Interviewer: What is the target?

Designer: A DUF2591 domain-containing protein from Pseudomonas abyssi, or possibly one domain of it. The binder is a 93-residue minibinder. All structures and effects of changes here are inferred from computed models, not measured.

Interviewer: The target sequence is: MSTIDIKTSELHGVALDWAVFCARYPGIQPTICVQDAREYQAREGATPILFPRSVTLTYQGAYGSRNHWSPSTDWAVCGPMIHACAIELSPGDGWQSDGGGCWGALMITDKAEANCSFVTADGETPQIAACRAFVAAKLGDTVSVPSELLS

The starting binder is: RFVERDARLNDFKVRVLIDRRLDREQRRRVLRQVGRFLRKERREIRREDLDDRDVFERIVLRFPIDDFDFIAFIWIFADNQIRVIVYPRRRRR

Predicted starting complex, target first:
Amino acid sequence: MSTIDIKTSELHGVALDWAVFCARYPGIQPTICVQDAREYQAREGATPILFPRSVTLTYQGAYGSRNHWSPSTDWAVCGPMIHACAIELSPGDGWQSDGGGCWGALMITDKAEANCSFVTADGETPQIAACRAFVAAKLGDTVSVPSELLS
Amino acid sequence: RFVERDARLNDFKVRVLIDRRLDREQRRRVLRQVGRFLRKERREIRREDLDDRDVFERIVLRFPIDDFDFIAFIWIFADNQIRVIVYPRRRRR
């Protein structure tokens, strides 16, 4: 499995989700489900339908269910992490964005093994900011991610 | 005399020196207040365009359990480093 080093502050999408999982569950990894881009033509001469490449992450739940893992876009996955880590969220200097707003996250890392005493992160959404802060707190400012998570 | 902690403010590396007299819970509260202040002020630092001058800021941190105020002194350096020193100051009555 080939990996690429990425700054935690630049993680997004499935790569960010993967990093959050690895930070939350040391020693295990989620299942990477890749569907390659393909064309489908219903008949000769028809306009082809394009199915873009997609990547999703799943894991086996406590009772054997197969669950999707998408904390950077799904409040239901992200919320428990925010609560457990007491992650503080605020609209940041969103004035630099075109009205979408920039969110900030603050997490205290005062455990003995922590690499820093607090981290902050920015994101386009509260979930992205929270996920980046969590990853920075647990894994640092650079993360190695499988290259297949990058498009 | 100080407990040293490394922290991150986005792309800035922050060194926090905290007086050893603070226990673990007081240290957590100090770090949270420092983090809140630096996050809020980060945009001002960038707008002012850091030159050779240090930016000095003083924050009074009040702990409701103790009679001490704590003062945070903040230095910002041109190489994206921030140094924070937190030490006690007796509260005047």
């Amino acid at each position: 499995m080939s990996t690429i080093d990425i700054k935690t502050s630049e993680l997004h999408g499935v790569a960010l989700d993967w990093a959050v999982f690895c930070a939350r569950y040391p020693g295990i990894q989620p299942t990477i489900c890749v569907q390659d881009a393909r064309e489908y033509q219903a008949r000769e001469g028809a306009t082809p339908i394009l199915f873009p490449r997609s990547v999703t992450l799943t894991y086996q739940g406590a009772y054997g269910s197969r669950n999707h893992w998408s904390p950077s876009t799904d409040w239901a996955v992200c919320g428990p992490m925010i609560h457990a880590c007491a992650i503080e969220l605020s609209p940041g200097d969103g004035w630099q964005s075109d009205g979408g707003g920039c969110w900030g996250a603050l997490m205290i890392t005062d455990k003995a093994e922590a690499n820093c005493s607090f981290v902050t992160a920015d994101g386009e959404t509260p979930q992205i900011a929270a996920c980046r802060a969590f990853v920075a707190a647990k894994l640092g400012d650079t993360v190695s991610v499988p290259s297949e998570l990058l498009s | 005399r100080f407990v040293e902690r490394d922290a991150r403010l986005n792309d800035f590396k922050v060194r926090v020196l905290i007086d050893r007299r603070l226990d673990r819970e007081q240290r957590r509260r100090v770090l949270r207040q420092v983090g809140r202040f630096l996050r809020k002020e980060r945009r001002e630092i960038r707008r002012e365009d850091l030159d050779d001058r240090d930016v000095f800021e003083r924050i009074v941190l009040r702990f409701p359990i103790d009679d001490f105020d704590f003062i945070a002194f903040i230095w910002i350096f041109a190489d994206n480093q921030i140094r924070v020193i937190v030490y006690p100051r007796r509260r005047r009555r």

Where do they meet?

Designer: The binder's first strand pairs with the target strand running from S117 to D122. Its first helix lies across the neighboring sheet, covering target F118, L106 and I108, while its arginines reach the acidic E88, D110 and D122.

Interviewer: The first candidate is D6H+D11N. What happens?

Designer: The modelled interface deteriorates. Binder D6, in the first strand, hydrogen-bonds through its backbone to target S117, and loop residue D11 grazes target S9. The candidate has no reliable placement, so the cause is unclear.

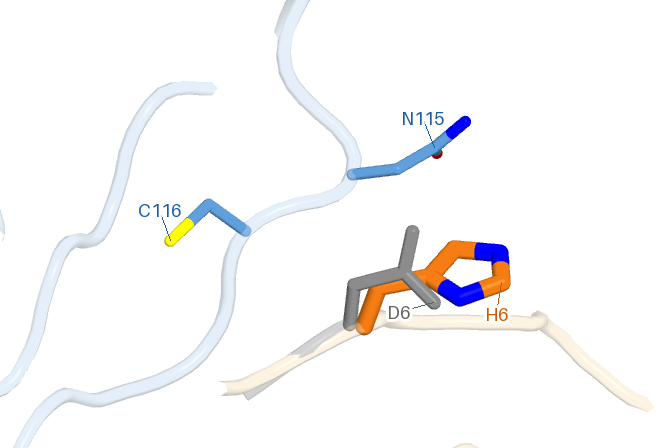
D6H near target N115 and C116, with the old side chain gray, the new one orange and target residues blue. Only one of the repeated predictions is pictured each time, with dashes for its possible hydrogen bonds; only those that persist from model to model count as bonds in the text.

Interviewer: And L9H+D11N?

Designer: Computed binding goes up, making this the parent. In the first strand, L9 rests against target T120, whereas H9 hydrogen-bonds to it, plausibly a better match for a polar threonine. N11 still only grazes target S9, and binder L38 gains contact with target F118. Since both candidates contain D11N, that change alone cannot explain their opposite outcomes.

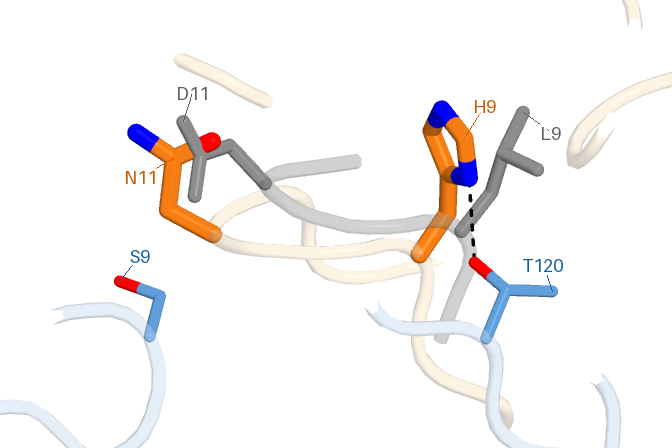
L9H+D11N with target S9 and T120.

Interviewer: What about R36E+L38I, in the first helix?

Designer: Predicted affinity decreases sharply, and the binder has no trustworthy placement. The parent's R36 forms a salt bridge with target E88, which a glutamate would probably repel. Isoleucine's branching might also disturb the contact L38 makes with target F118.

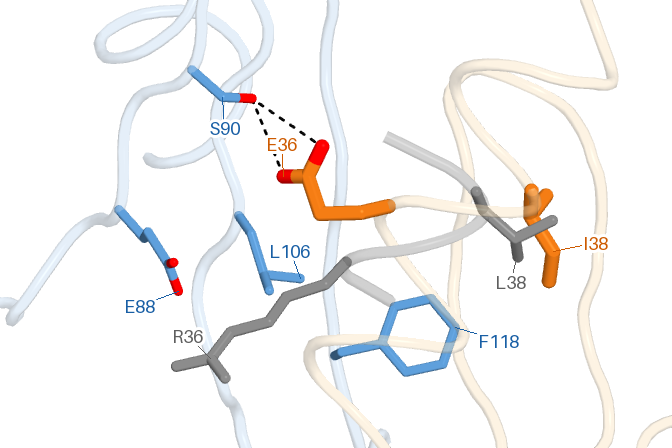
R36E+L38I with target E88, S90, L106 and F118.

Interviewer: How does R8D+R39P fare?

Designer: It is predicted to be very harmful, leaving the docking uncertain. Binder R8 pairs its backbone with target F118 and T120, while helical R39 reaches target E88 and S90 and covers G104 to L106. Aspartate favors strands poorly and proline disrupts helices, so either could be responsible.

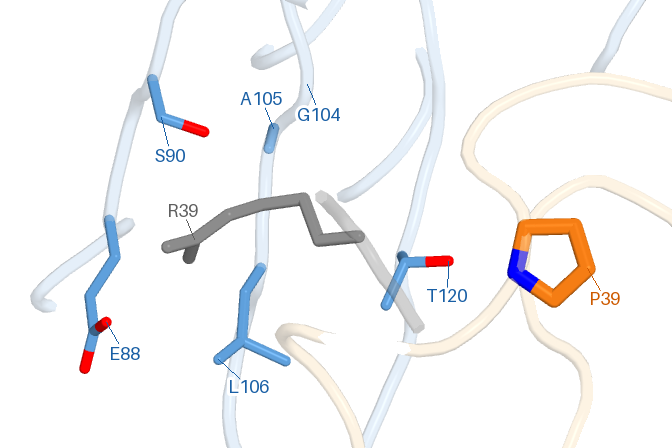
R39P laid onto the parent's pose, with target E88, S90, G104, A105, L106 and T120.

Interviewer: And V14W+E41R?

Designer: The modelled interface deteriorates badly, with no dependable pose. V14, in the binder's second strand, only brushes target F118, and tryptophan may be too bulky there. Helical E41 sits near target D93, so arginine might relieve repulsion, but no benefit shows in this pair.

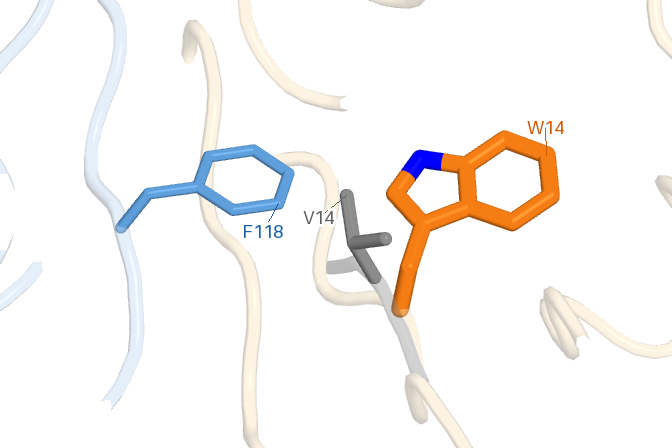
V14W with target F118.

Interviewer: What does N10H+R36A do?

Designer: It is predicted to destabilize the complex greatly, and the binder's position becomes uncertain. N10, just past the first strand, hydrogen-bonds to target T120 and D122, an arrangement histidine may not fit. Alanine also cannot keep R36's salt bridge to target E88.

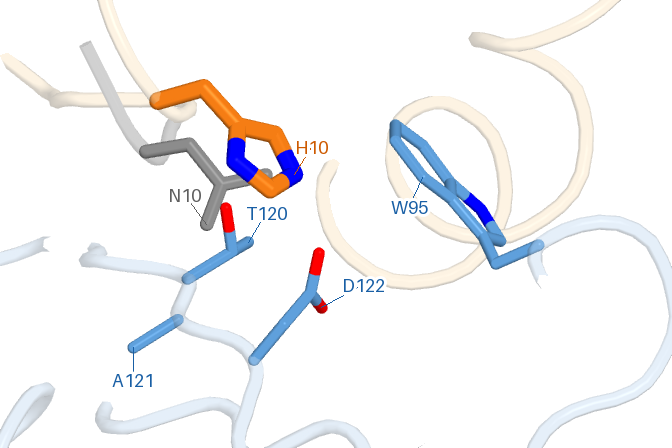
N10H with target W95, T120, A121 and D122.

Interviewer: How about R24Y+V34I?

Designer: Predicted affinity increases, and both helix changes carry forward. R24 has no lasting target contact in the parent, but Y24 hydrogen-bonds to target D110 and lies against A114 and C116. A ring with a polar tip seems suited to this loop. I34 touches target F118, as valine does.

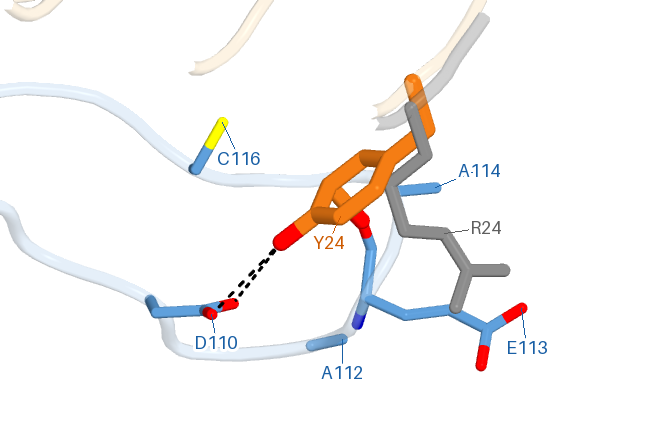
R24Y with target D110, A112, E113, A114 and C116.

Interviewer: And N11K+K40I?

Designer: Computed binding goes down. Binder loop position 11 loses its faint contact with target S9, and helix position 40 skims target S90 and D93 before and after. Losing a positive charge near D93 could matter, as could binder N10's shift from packing against target D122 toward bonding with T120.

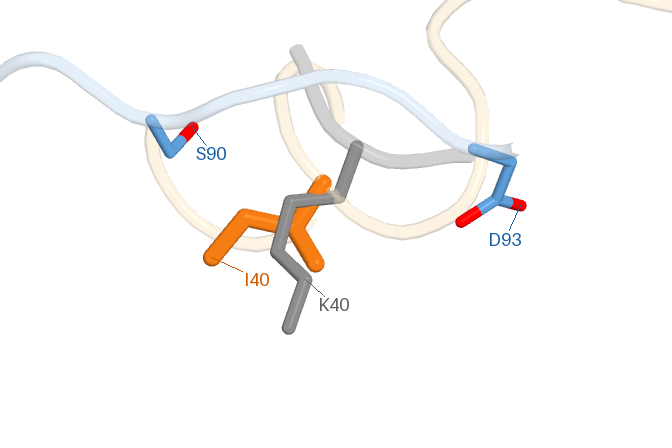
K40I with target S90 and D93.

Interviewer: What comes of R5L+R39L?

Designer: The modelled interface improves, giving a new parent. In the strand, L5 gives up a hydrogen bond to target A114's backbone and only brushes N115 to S117. In the helix, L39 gives up arginine's polar links to target E88 and S90 and settles against G104, A105 and T120. Those small residues may leave a hollow that suits leucine, though neither change is isolated.

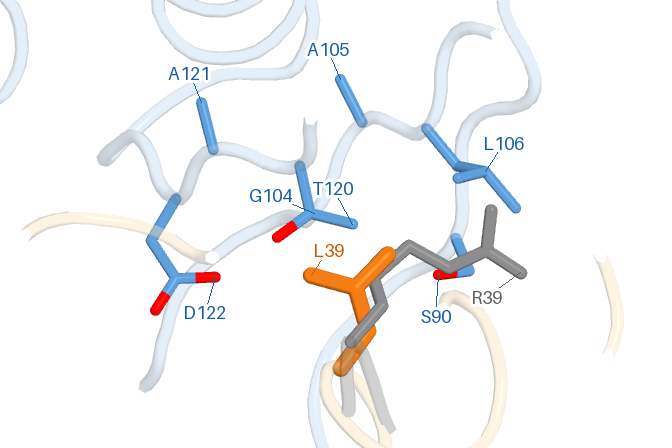
R39L with target S90, G104, A105, L106, T120, A121 and D122.

Interviewer: And L31F+L39I?

Designer: The pair is predicted to be harmless, without a gain, so the parent stays. In the helix, F31 covers target C116 to F118 just as leucine does. I39 keeps leucine's contacts and adds target L106. Both spots appear to tolerate these hydrophobic alternatives.

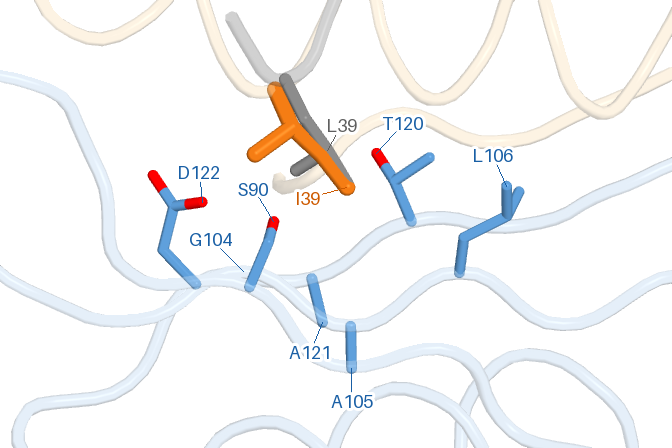
L39I with target S90, G104, A105, L106, T120, A121 and D122.

Interviewer: What about Y24W+I34V?

Designer: Predicted affinity holds about level, and the parent remains. W24 loses tyrosine's hydrogen bond to target D110 and only skims E113, A114 and C116, while V34 still meets target F118. That hydrogen bond therefore seems dispensable.

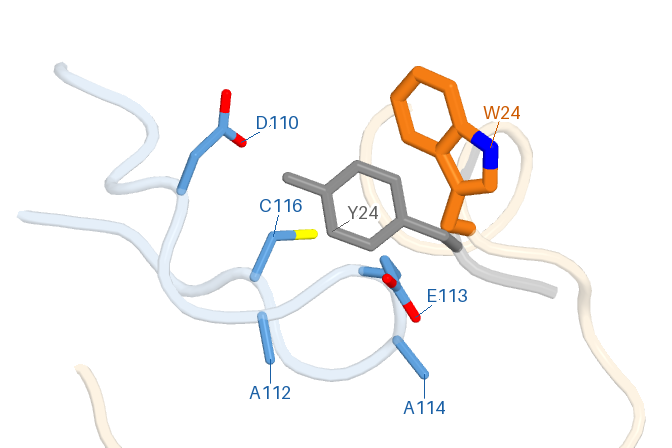
Y24W with target D110, A112, E113, A114 and C116.

Interviewer: How does E41N+Y87P turn out?

Designer: It is predicted to stabilize the complex and becomes the parent. Neither helix position 41 nor loop position 87 keeps contact with the target, before or after, and binder N10 loses its packing against target D122. The contacts don't explain this gain.

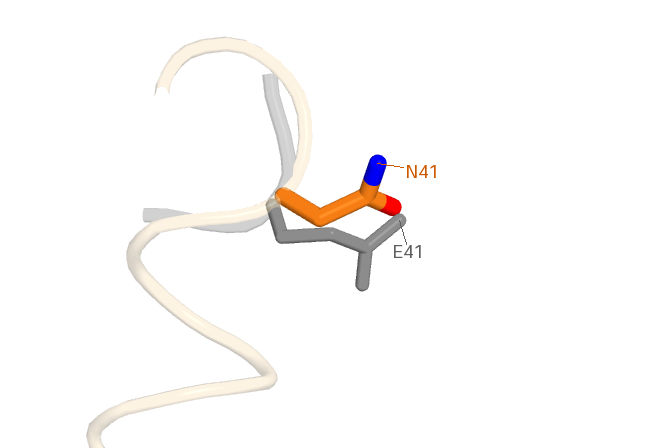
E41N, with no target residue close enough to draw.

Interviewer: And L31M+R92H?

Designer: Computed binding is essentially unchanged, so neither is kept. M31 covers the same target stretch, C116 to F118, again suggesting a tolerant hydrophobic position. Position 92, in the binder's tail, makes no lasting target contact as either residue.

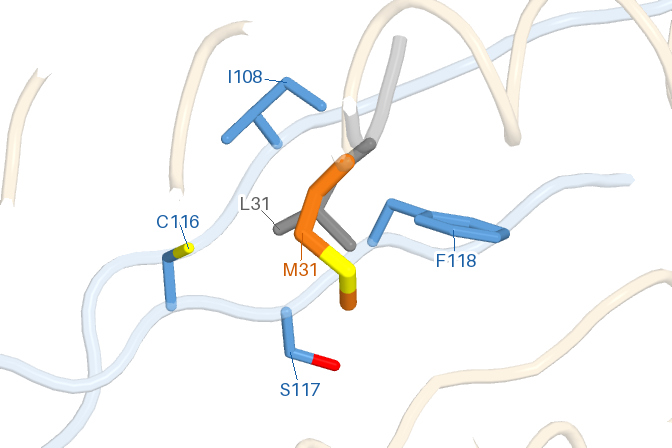
L31M with target I108, C116, S117 and F118.

Interviewer: What happens with L39T+R43M?

Designer: These helix changes together are predicted to be harmful. The smaller, polar T39 retains target G104 but loses A105 and T120. M43 loses arginine's salt bridge to target D98 and its hydrogen bond to G100's backbone. Either loss could account for the decline.

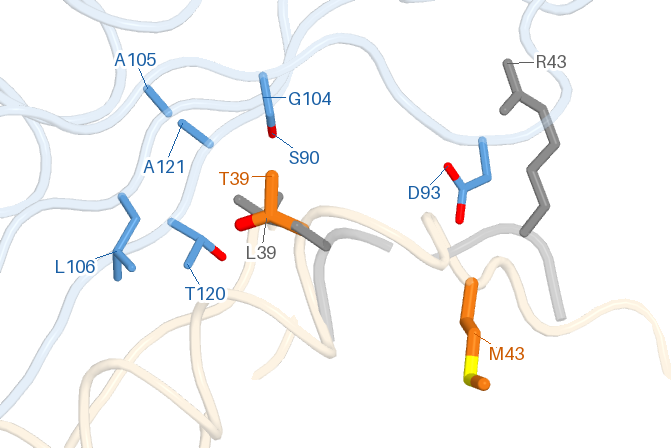
L39T+R43M with target S90, D93, G104, A105, L106, T120 and A121.

Interviewer: And L5P+L39F?

Designer: Predicted affinity decreases steeply, and the binder shifts. P5 loses leucine's contact with target N115, while F39 moves toward target P91, G92 and W103. Binder residues 6 to 8 lose their hold on target S117 and F118, and binder F12 now pairs with T120. Proline may disrupt the strand, or phenylalanine may be too large for leucine's spot.

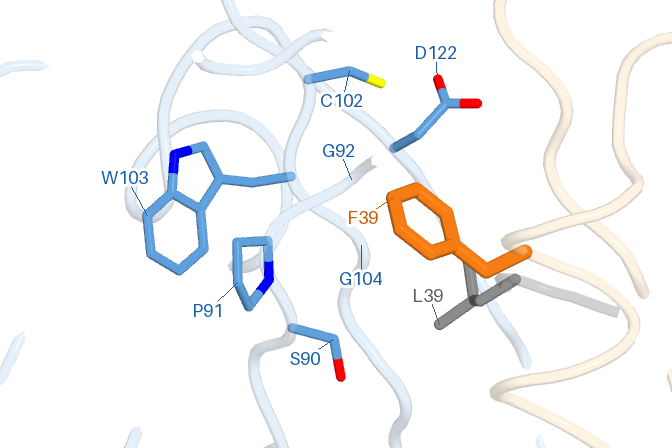
L39F with target S90, P91, G92, C102, W103, G104 and D122.

Interviewer: Which design is best overall?

Designer: The one carrying R5L+L9H+D11N+R24Y+V34I+R39L+E41N+Y87P. Its modelled interface is confident and greatly improved over the start.

Its sequence is: RFVELDARHNNFKVRVLIDRRLDYEQRRRVLRQIGRFLLKNRREIRREDLDDRDVFERIVLRFPIDDFDFIAFIWIFADNQIRVIVPPRRRRR

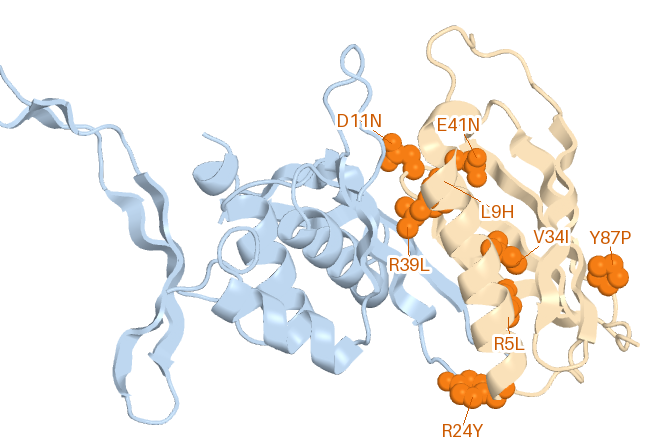
The final complex, with the target pale blue, the binder pale orange and side chains differing from the start as orange spheres.

Interviewer: What does this target want from a binder?

Designer: The predictions favor a strand whose backbone, at binder positions 6 to 10, bonds along target S117 to T120, with H9 and N10 adding hydrogen bonds at T120 and D122. They favor hydrophobic helix residues at 31, 34 and 38 around target F118, leucine or isoleucine at 39 over G104 and A105, and an aromatic residue at 24 near C116. Around that core, binder arginines meet target acids: R28 with D110, R32 and R36 with E88, R42 with D122, and R43 with D98.

The predictions argue against proline in the contacting strand or helix, removing R36 or R43, tryptophan at 14, and threonine or phenylalanine at 39. Each warning comes from paired changes, so none is pinned on one residue.